Researcher: The target is the catalytic subunit of molybdopterin synthase from Hyphomicrobiales: MTIIPTIRVQREDFDLQTEVDRLSKGKPGIGAVVTFSGLCRDEGGTLSALELEHYPGMAEAEMTRIGELAIERFGLNGLTAIHRFGKIAAGENIVLVVAAAPHRQAAFDGANFVMDFLKTSAPFWKKEHGKDGHSGEWVPAKDTDDKARDRWK

The starting design is a 94-residue minibinder: SNMEKVAEELLELMEKGEEKKFEKIISSLSNEELFELKKAIKKEIEENPALADLIELLEKQAKEFKEKSVEEKRAVIKAMIMLMARRIREARNQ

A model of the two together, with the target as the first chain:
Amino acid sequence: MTIIPTIRVQREDFDLQTEVDRLSKGKPGIGAVVTFSGLCRDEGGTLSALELEHYPGMAEAEMTRIGELAIERFGLNGLTAIHRFGKIAAGENIVLVVAAAPHRQAAFDGANFVMDFLKTSAPFWKKEHGKDGHSGEWVPAKDTDDKARDRWK
Amino acid sequence: SNMEKVAEELLELMEKGEEKKFEKIISSLSNEELFELKKAIKKEIEENPALADLIELLEKQAKEFKEKSVEEKRAVIKAMIMLMARRIREARNQ
Repeated sequence: MTIIPTIRVQREDFDLQTEVDRLSKGKPGIGAVVTFSGLCRDEGGTLSALELEHYPGMAEAEMTRIGELAIERFGLNGLTAIHRFGKIAAGENIVLVVAAAPHRQAAFDGANFVMDFLKTSAPFWKKEHGKDGHSGEWVPAKDTDDKARDRWK
Repeated sequence: SNMEKVAEELLELMEKGEEKKFEKIISSLSNEELFELKKAIKKEIEENPALADLIELLEKQAKEFKEKSVEEKRAVIKAMIMLMARRIREARNQ
């Protein structure tokens, strides 16, 4: 059986425990689950929200490719990646990755691999909204430092 | 063509992380120029084996491209160029 990643790009918030349970519950071959939660950080006390946009279908396609690579490379039992879009207040969730594996190193490696690629490859744009009511411009929401991904060659 | 050179420039800017220059160029393109840029992107994808997995995604987006708003056309093209730049870097690193 081919293991298929669970990929969602959605406006709605998500619940970490619900997603962990969905992936791991009733599957005794799983010995480790690693999660990563990316949050909207208010880096200077001036940020009210990030607004994130994507074009429907394109982010999901890339996230699916990344998830499939991770499952195959690290032998994961499952992988979930959820990325939000829309207006996200400071302190709220942006992204969740859940990696399930028989052993801990594969679960850690899987979660790290997926996040390193998402930060550099997923086609999202961001706009900052200030507490003073002013908004920045739309810019790509990607990390251009490929060094983190280069360690997975 | 002019748009073939623009596509090459946009790819280079994306790879280098020159986000402001990238946005300046893409925002300056007219509706007709965006349509021609999509054709240039399609040609690049068809000619480069490293981009082969993007054919199906491009075809899905191309089906109604003419009818998309100018902003939707920009969004599709920006996303396609980002994905292309990623594949090209992966191919260099193998």

Where do they meet?

Modeller: Mostly along binder helix 5, which runs from a hydrophobic patch on the target (Tyr55, Met58, Pro123, Trp125) to a charged region (Glu62, Arg65, Asp146, Arg149, Asp150). Every structure and binding outcome here is computed, not measured. Each step makes substitutions in the baseline, the best binder so far.

Researcher: What does Ala79→Ile do in helix 5?

Modeller: Predicted affinity falls. Alanine rests against target Met58 and Pro123, while the isoleucine variant cannot be placed reliably. A branched side chain may crowd this spot.

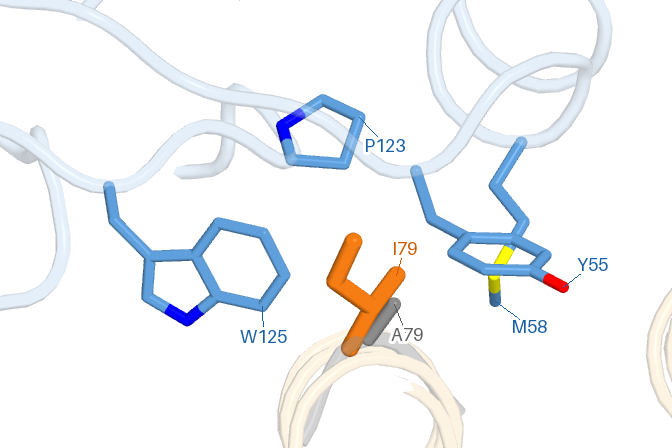
Ala79→Ile near target Met58 and Pro123, with the old side chain gray, the new one orange and target residues blue. Only one of the repeated predictions is pictured each time, with dashes for its possible hydrogen bonds; only those that persist from model to model count as bonds in the text.

Researcher: And Lys68→Phe in a loop, with Arg89→Asn in helix 5?

Modeller: The pair is expected to hurt. Lys68 hydrogen-bonds to target Tyr55, and Arg89 forms a salt bridge with target Asp146. Losing either could matter, but the new arrangement is uncertain.

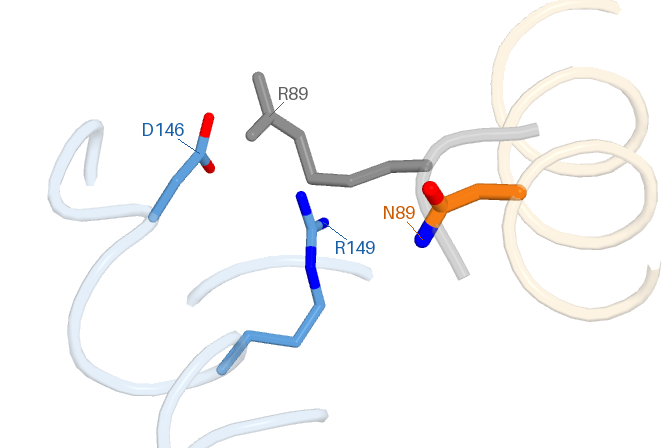
Arg89→Asn beside target Asp146 and Arg149.

Researcher: Glu19→Tyr in helix 2, with Arg87→Asp in helix 5?

Modeller: It scores about level, so the baseline stays. Tyr19 reaches target Val139 as well as Pro140. Position 87 loses its salt bridge to target Glu62, but binder Arg86 takes it over, perhaps compensating.

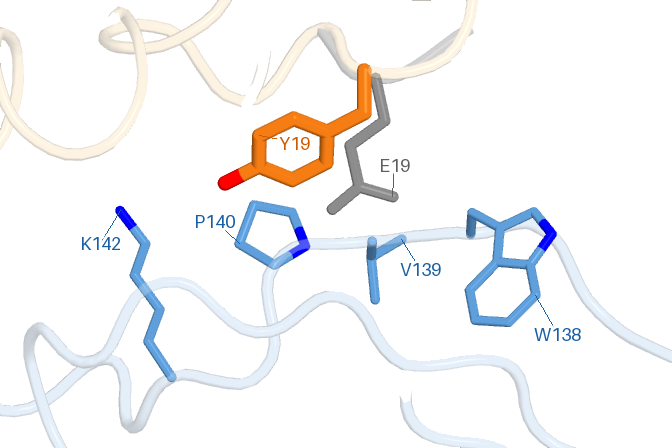
Glu19→Tyr near target Val139 and Pro140, with the old binder laid onto the new pose.

Researcher: What about Glu23→Phe in helix 2, with Arg86→Gln in helix 5?

Modeller: Predicted affinity rises, and both enter the baseline. Glu23 only grazes the target, whereas Phe23 lies against its Trp125, Trp138, Val139 and Pro140, a nonpolar surface suited to an aromatic ring. Gln86 still touches target Ser121 and removes a positive charge beside target Arg149. Either substitution could be responsible.

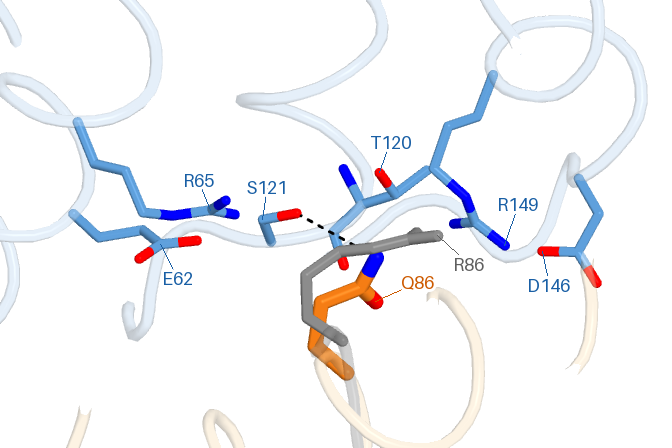
Arg86→Gln near target Ser121 and Arg149.

Researcher: Val76→Leu, in helix 5?

Modeller: This step scores far above the baseline and replaces it. Valine contacts target Tyr55, while the longer leucine also reaches target Met58, probably filling the hydrophobic patch more fully. Binder Ala75 gains contact with target Trp125 too.

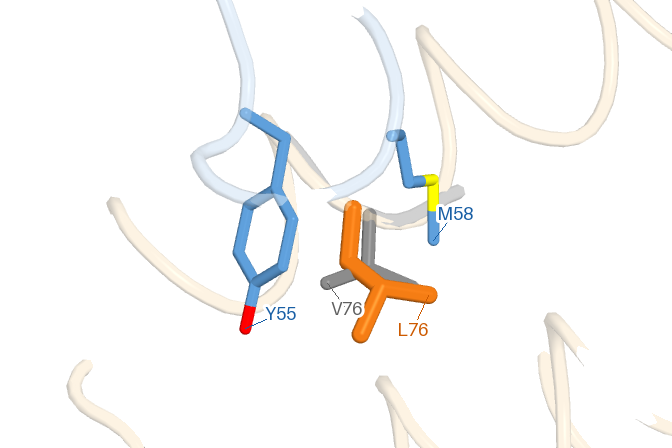
Val76→Leu beside target Tyr55 and Met58.

Researcher: Met82→Ile with Arg89→Met, along the same helix?

Modeller: Predicted affinity falls steeply. Met82 lies against target Pro123 and Trp125, and Arg89 sits near the like charges of target Lys142 and Arg149. Any relief of that repulsion seems outweighed, though there is no dependable model of the complex to show how.

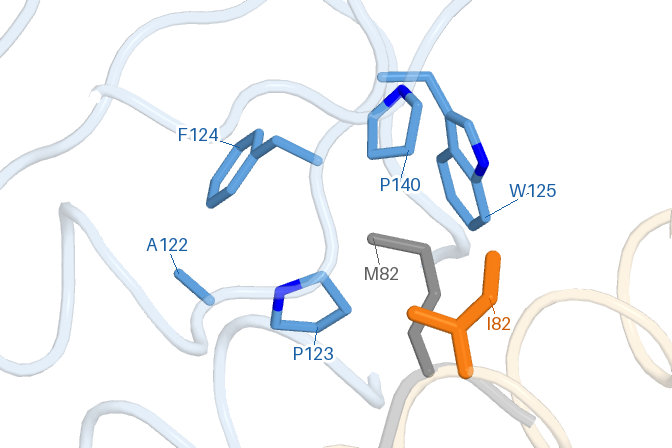
Met82→Ile near target Pro123 and Trp125.

Researcher: And Met82→Ile with Asn93→Phe, near the binder's end?

Modeller: That scores far below the baseline, again with uncertain placement. Phenylalanine cannot reproduce Asn93's hydrogen bond to target Asp150. The shared Ile82 suggests that branching fits poorly there, but neither step isolates it.

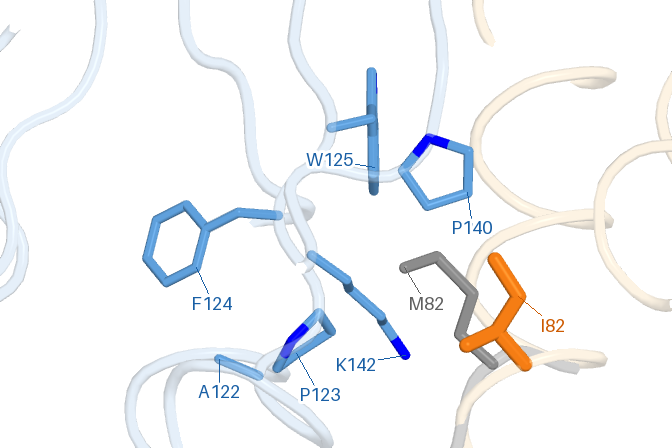
Met82→Ile among target Pro123, Trp125, Pro140 and Lys142.

Researcher: How about Ala85→Lys and Gln86→Asn, in helix 5?

Modeller: Together they are expected to help, and both carry forward. Ala85 has no steady partner, whereas Lys85 forms a salt bridge with target Asp146, despite target Lys142 nearby. The shorter Asn86 keeps contact with target Ser121 and adds hydrogen bonds to target Arg149 and the backbone of target Thr120 and Ser121. Binder Arg89 also pairs with target Asp146. The gain plausibly reflects this whole polar network.

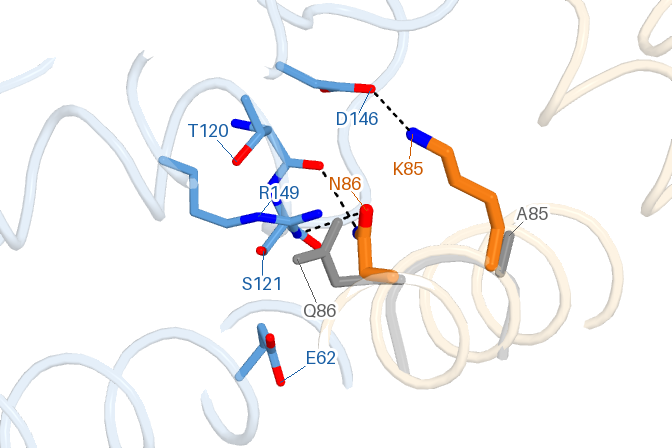
Gln86→Asn and Ala85→Lys near target Thr120, Ser121, Asp146 and Arg149.

Researcher: Leu57→Phe in helix 4, with Asn86→Glu?

Modeller: Predicted affinity falls sharply. Phe57 touches target Met58 as well as Ala61. Glu86 forms a salt bridge with target Arg149 but lacks asparagine's hydrogen bonds to the target backbone. That may be a poor trade, or the ring may be too bulky.

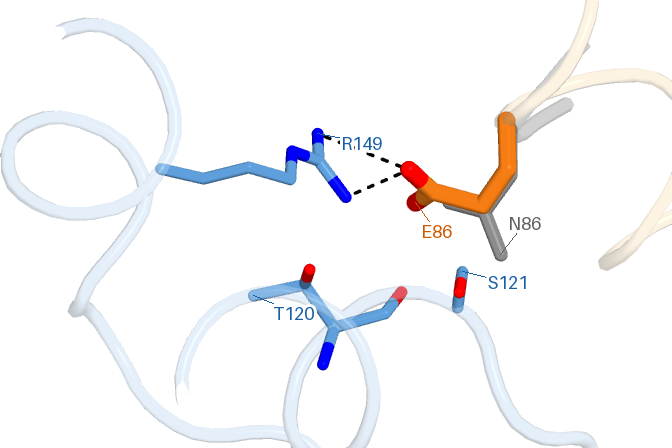
Asn86→Glu beside target Thr120, Ser121 and Arg149.

Researcher: Leu57→Val, with Glu72→Gln in helix 5?

Modeller: These are expected to hurt considerably. Position 57 shifts from target Ala61 to Met58, while position 72 only skims target Tyr55 either way. Binder Leu76 loses target Met58 and binder Ala79 loses target Pro123, suggesting that the central packing loosens.

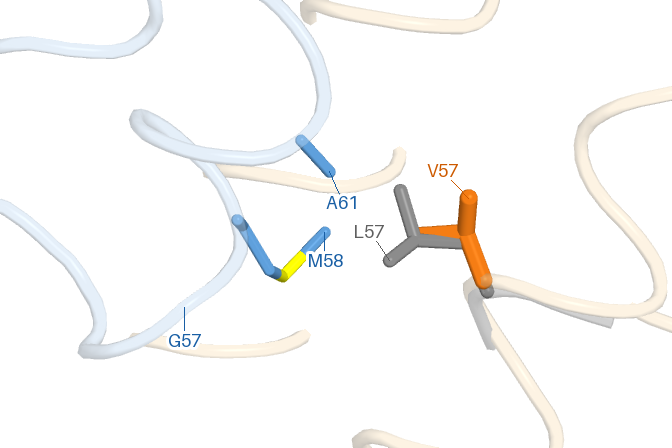
Leu57→Val near target Gly57, Met58 and Ala61.

Researcher: What does Arg89→Glu do alone?

Modeller: It scores below the baseline. Glutamate pairs with target Arg149 but gives up arginine's salt bridges to target Asp146 and Asp150. Binder Lys85 also loses its salt bridge, and binder Asn86 its hydrogen bond to target Arg149. Reversing the charge apparently costs more than it gains.

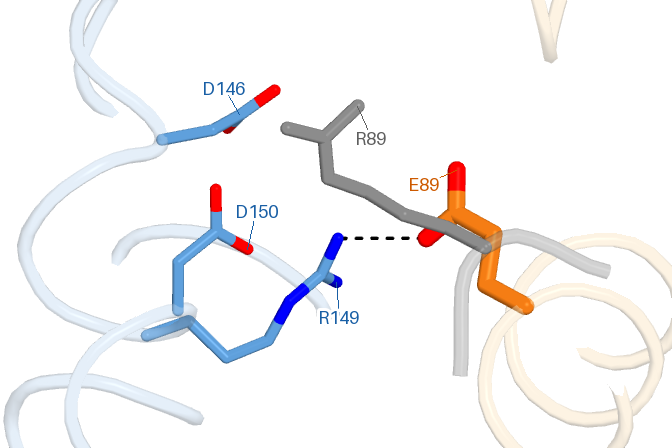
Arg89→Glu among target Asp146, Arg149 and Asp150.

Researcher: Asp53→Ala in helix 4, with Ala79→Tyr?

Modeller: There is a large fall in predicted affinity, and the binder's position becomes unclear. Asp53 hardly reaches target Arg65, whereas Ala79 nestles among target Met58, Pro123 and Trp125. Crowding by tyrosine therefore seems the likelier cause.

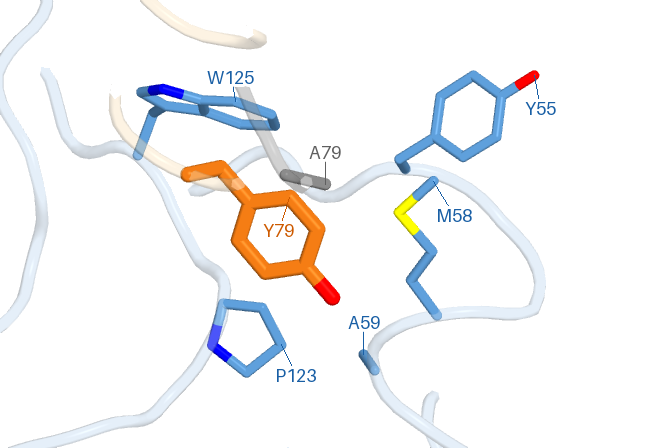
Ala79→Tyr near target Met58, Pro123 and Trp125.

Researcher: And Ala79→Glu with Asn93→Ser?

Modeller: This combination is expected to hurt. Glu79 touches target Tyr55 and Met58 and hydrogen-bonds to target Trp125, but loses target Pro123 and brings charge into nonpolar surroundings. Ser93 drops the hydrogen bond to target Asp150. Both may contribute.

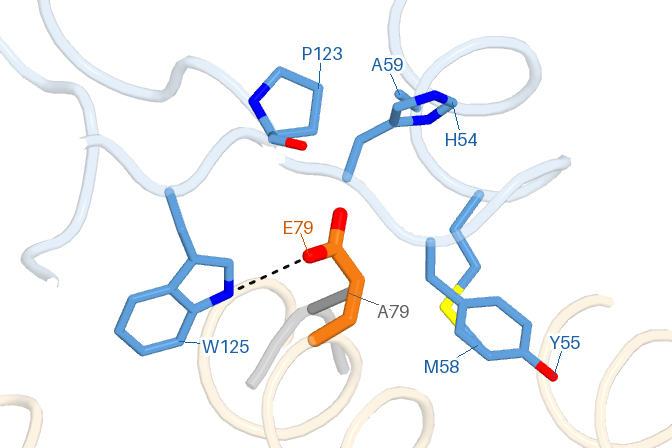
Ala79→Glu beside target Tyr55, Met58 and Trp125.

Researcher: Ala79→Thr, with Glu90→Leu further along helix 5?

Modeller: Predicted affinity falls. Thr79 makes much the same contacts as glutamate there, and in both variants binder Phe23 loses target Val139 and Pro140, suggesting a shifted fit. Leu90 reaches target Arg149 and Lys153 but sacrifices a salt bridge with target Arg65.

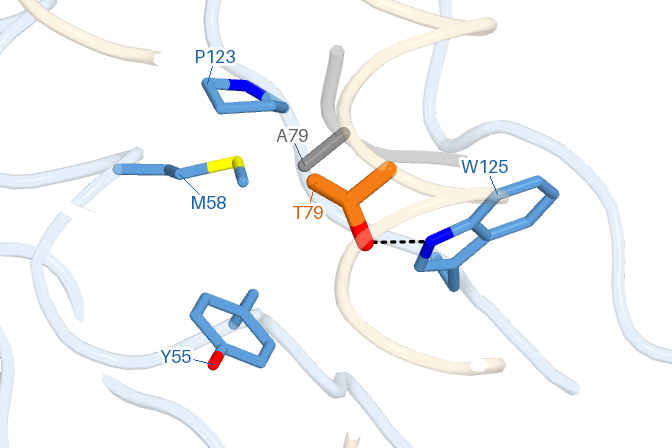
Ala79→Thr among target Tyr55, Met58, Pro123 and Trp125.

Researcher: Lys78→Phe and Met82→Glu, both in helix 5?

Modeller: The variant scores far below the baseline. Phe78 keeps target Trp125 and adds target Pro123. Glu82 gains a salt bridge to target Lys142 but loses methionine's contacts with target Trp125 and Pro140, while binder Phe23 leaves target Trp125 and Trp138. The charge pair probably cannot repay the lost hydrophobic packing.

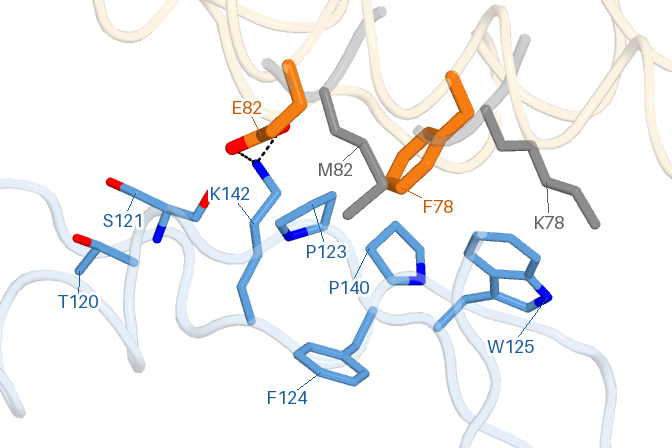
Met82→Glu and Lys78→Phe near target Pro123, Trp125, Pro140 and Lys142.

Researcher: What about Ala79→Gly with Asn86→Lys?

Modeller: They are expected to hurt badly. Without alanine's methyl group, Gly79 scarcely meets target Met58, Pro123 and Trp125, and glycine tends to destabilize helices. Lys86 still hydrogen-bonds to the backbone of target Thr120 but puts positive charge beside target Arg149. Binder Lys85 and Arg89 lose salt bridges to target Asp146 and Asp150, respectively, so both regions appear to suffer.

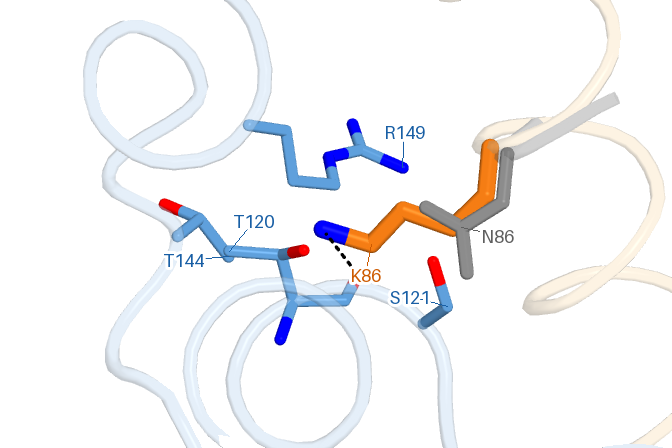
Asn86→Lys near target Thr120, Ser121 and Arg149.

Researcher: Which design is best overall?

Modeller: The one carrying Glu23→Phe, Val76→Leu, Ala85→Lys and Arg86→Asn. It scores far above the start, with a confidently predicted interface. Its sequence is: SNMEKVAEELLELMEKGEEKKFFKIISSLSNEELFELKKAIKKEIEENPALADLIELLEKQAKEFKEKSVEEKRALIKAMIMLMKNRIREARNQ

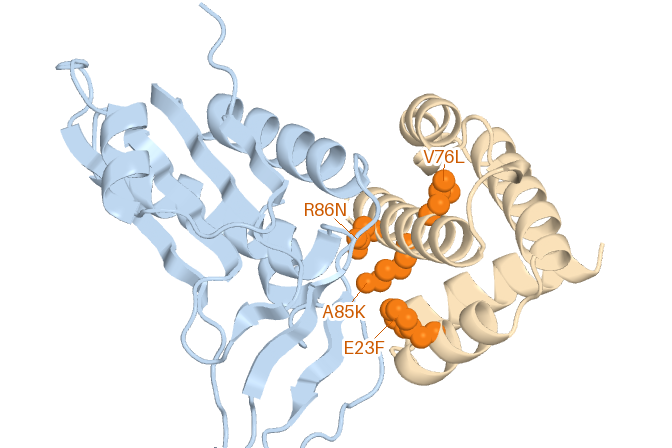
The final complex, with the target pale blue, the binder pale orange and side chains that differ from the start as orange spheres.

Researcher: So what does this target want from a binder?

Modeller: The predictions favor closely fitted nonpolar side chains over its hydrophobic patch. On the binder, single substitutions support leucine over valine at 76 and small alanine over isoleucine at 79. Paired substitutions suggest, less firmly, an aromatic ring at 23, leucine at 57 and flexible methionine at 82.

At the charged end, they favor binder Lys85 and Arg89 facing the target's aspartates, with neutral hydrogen-bonding asparagines at 86 and 93, though only Arg89 is tested alone. They argue against enlarging or removing the side chain at 79, branching or negative charge at 82, and long charged residues at 86. A new salt bridge is not expected to pay if it disrupts the packing or polar network around it.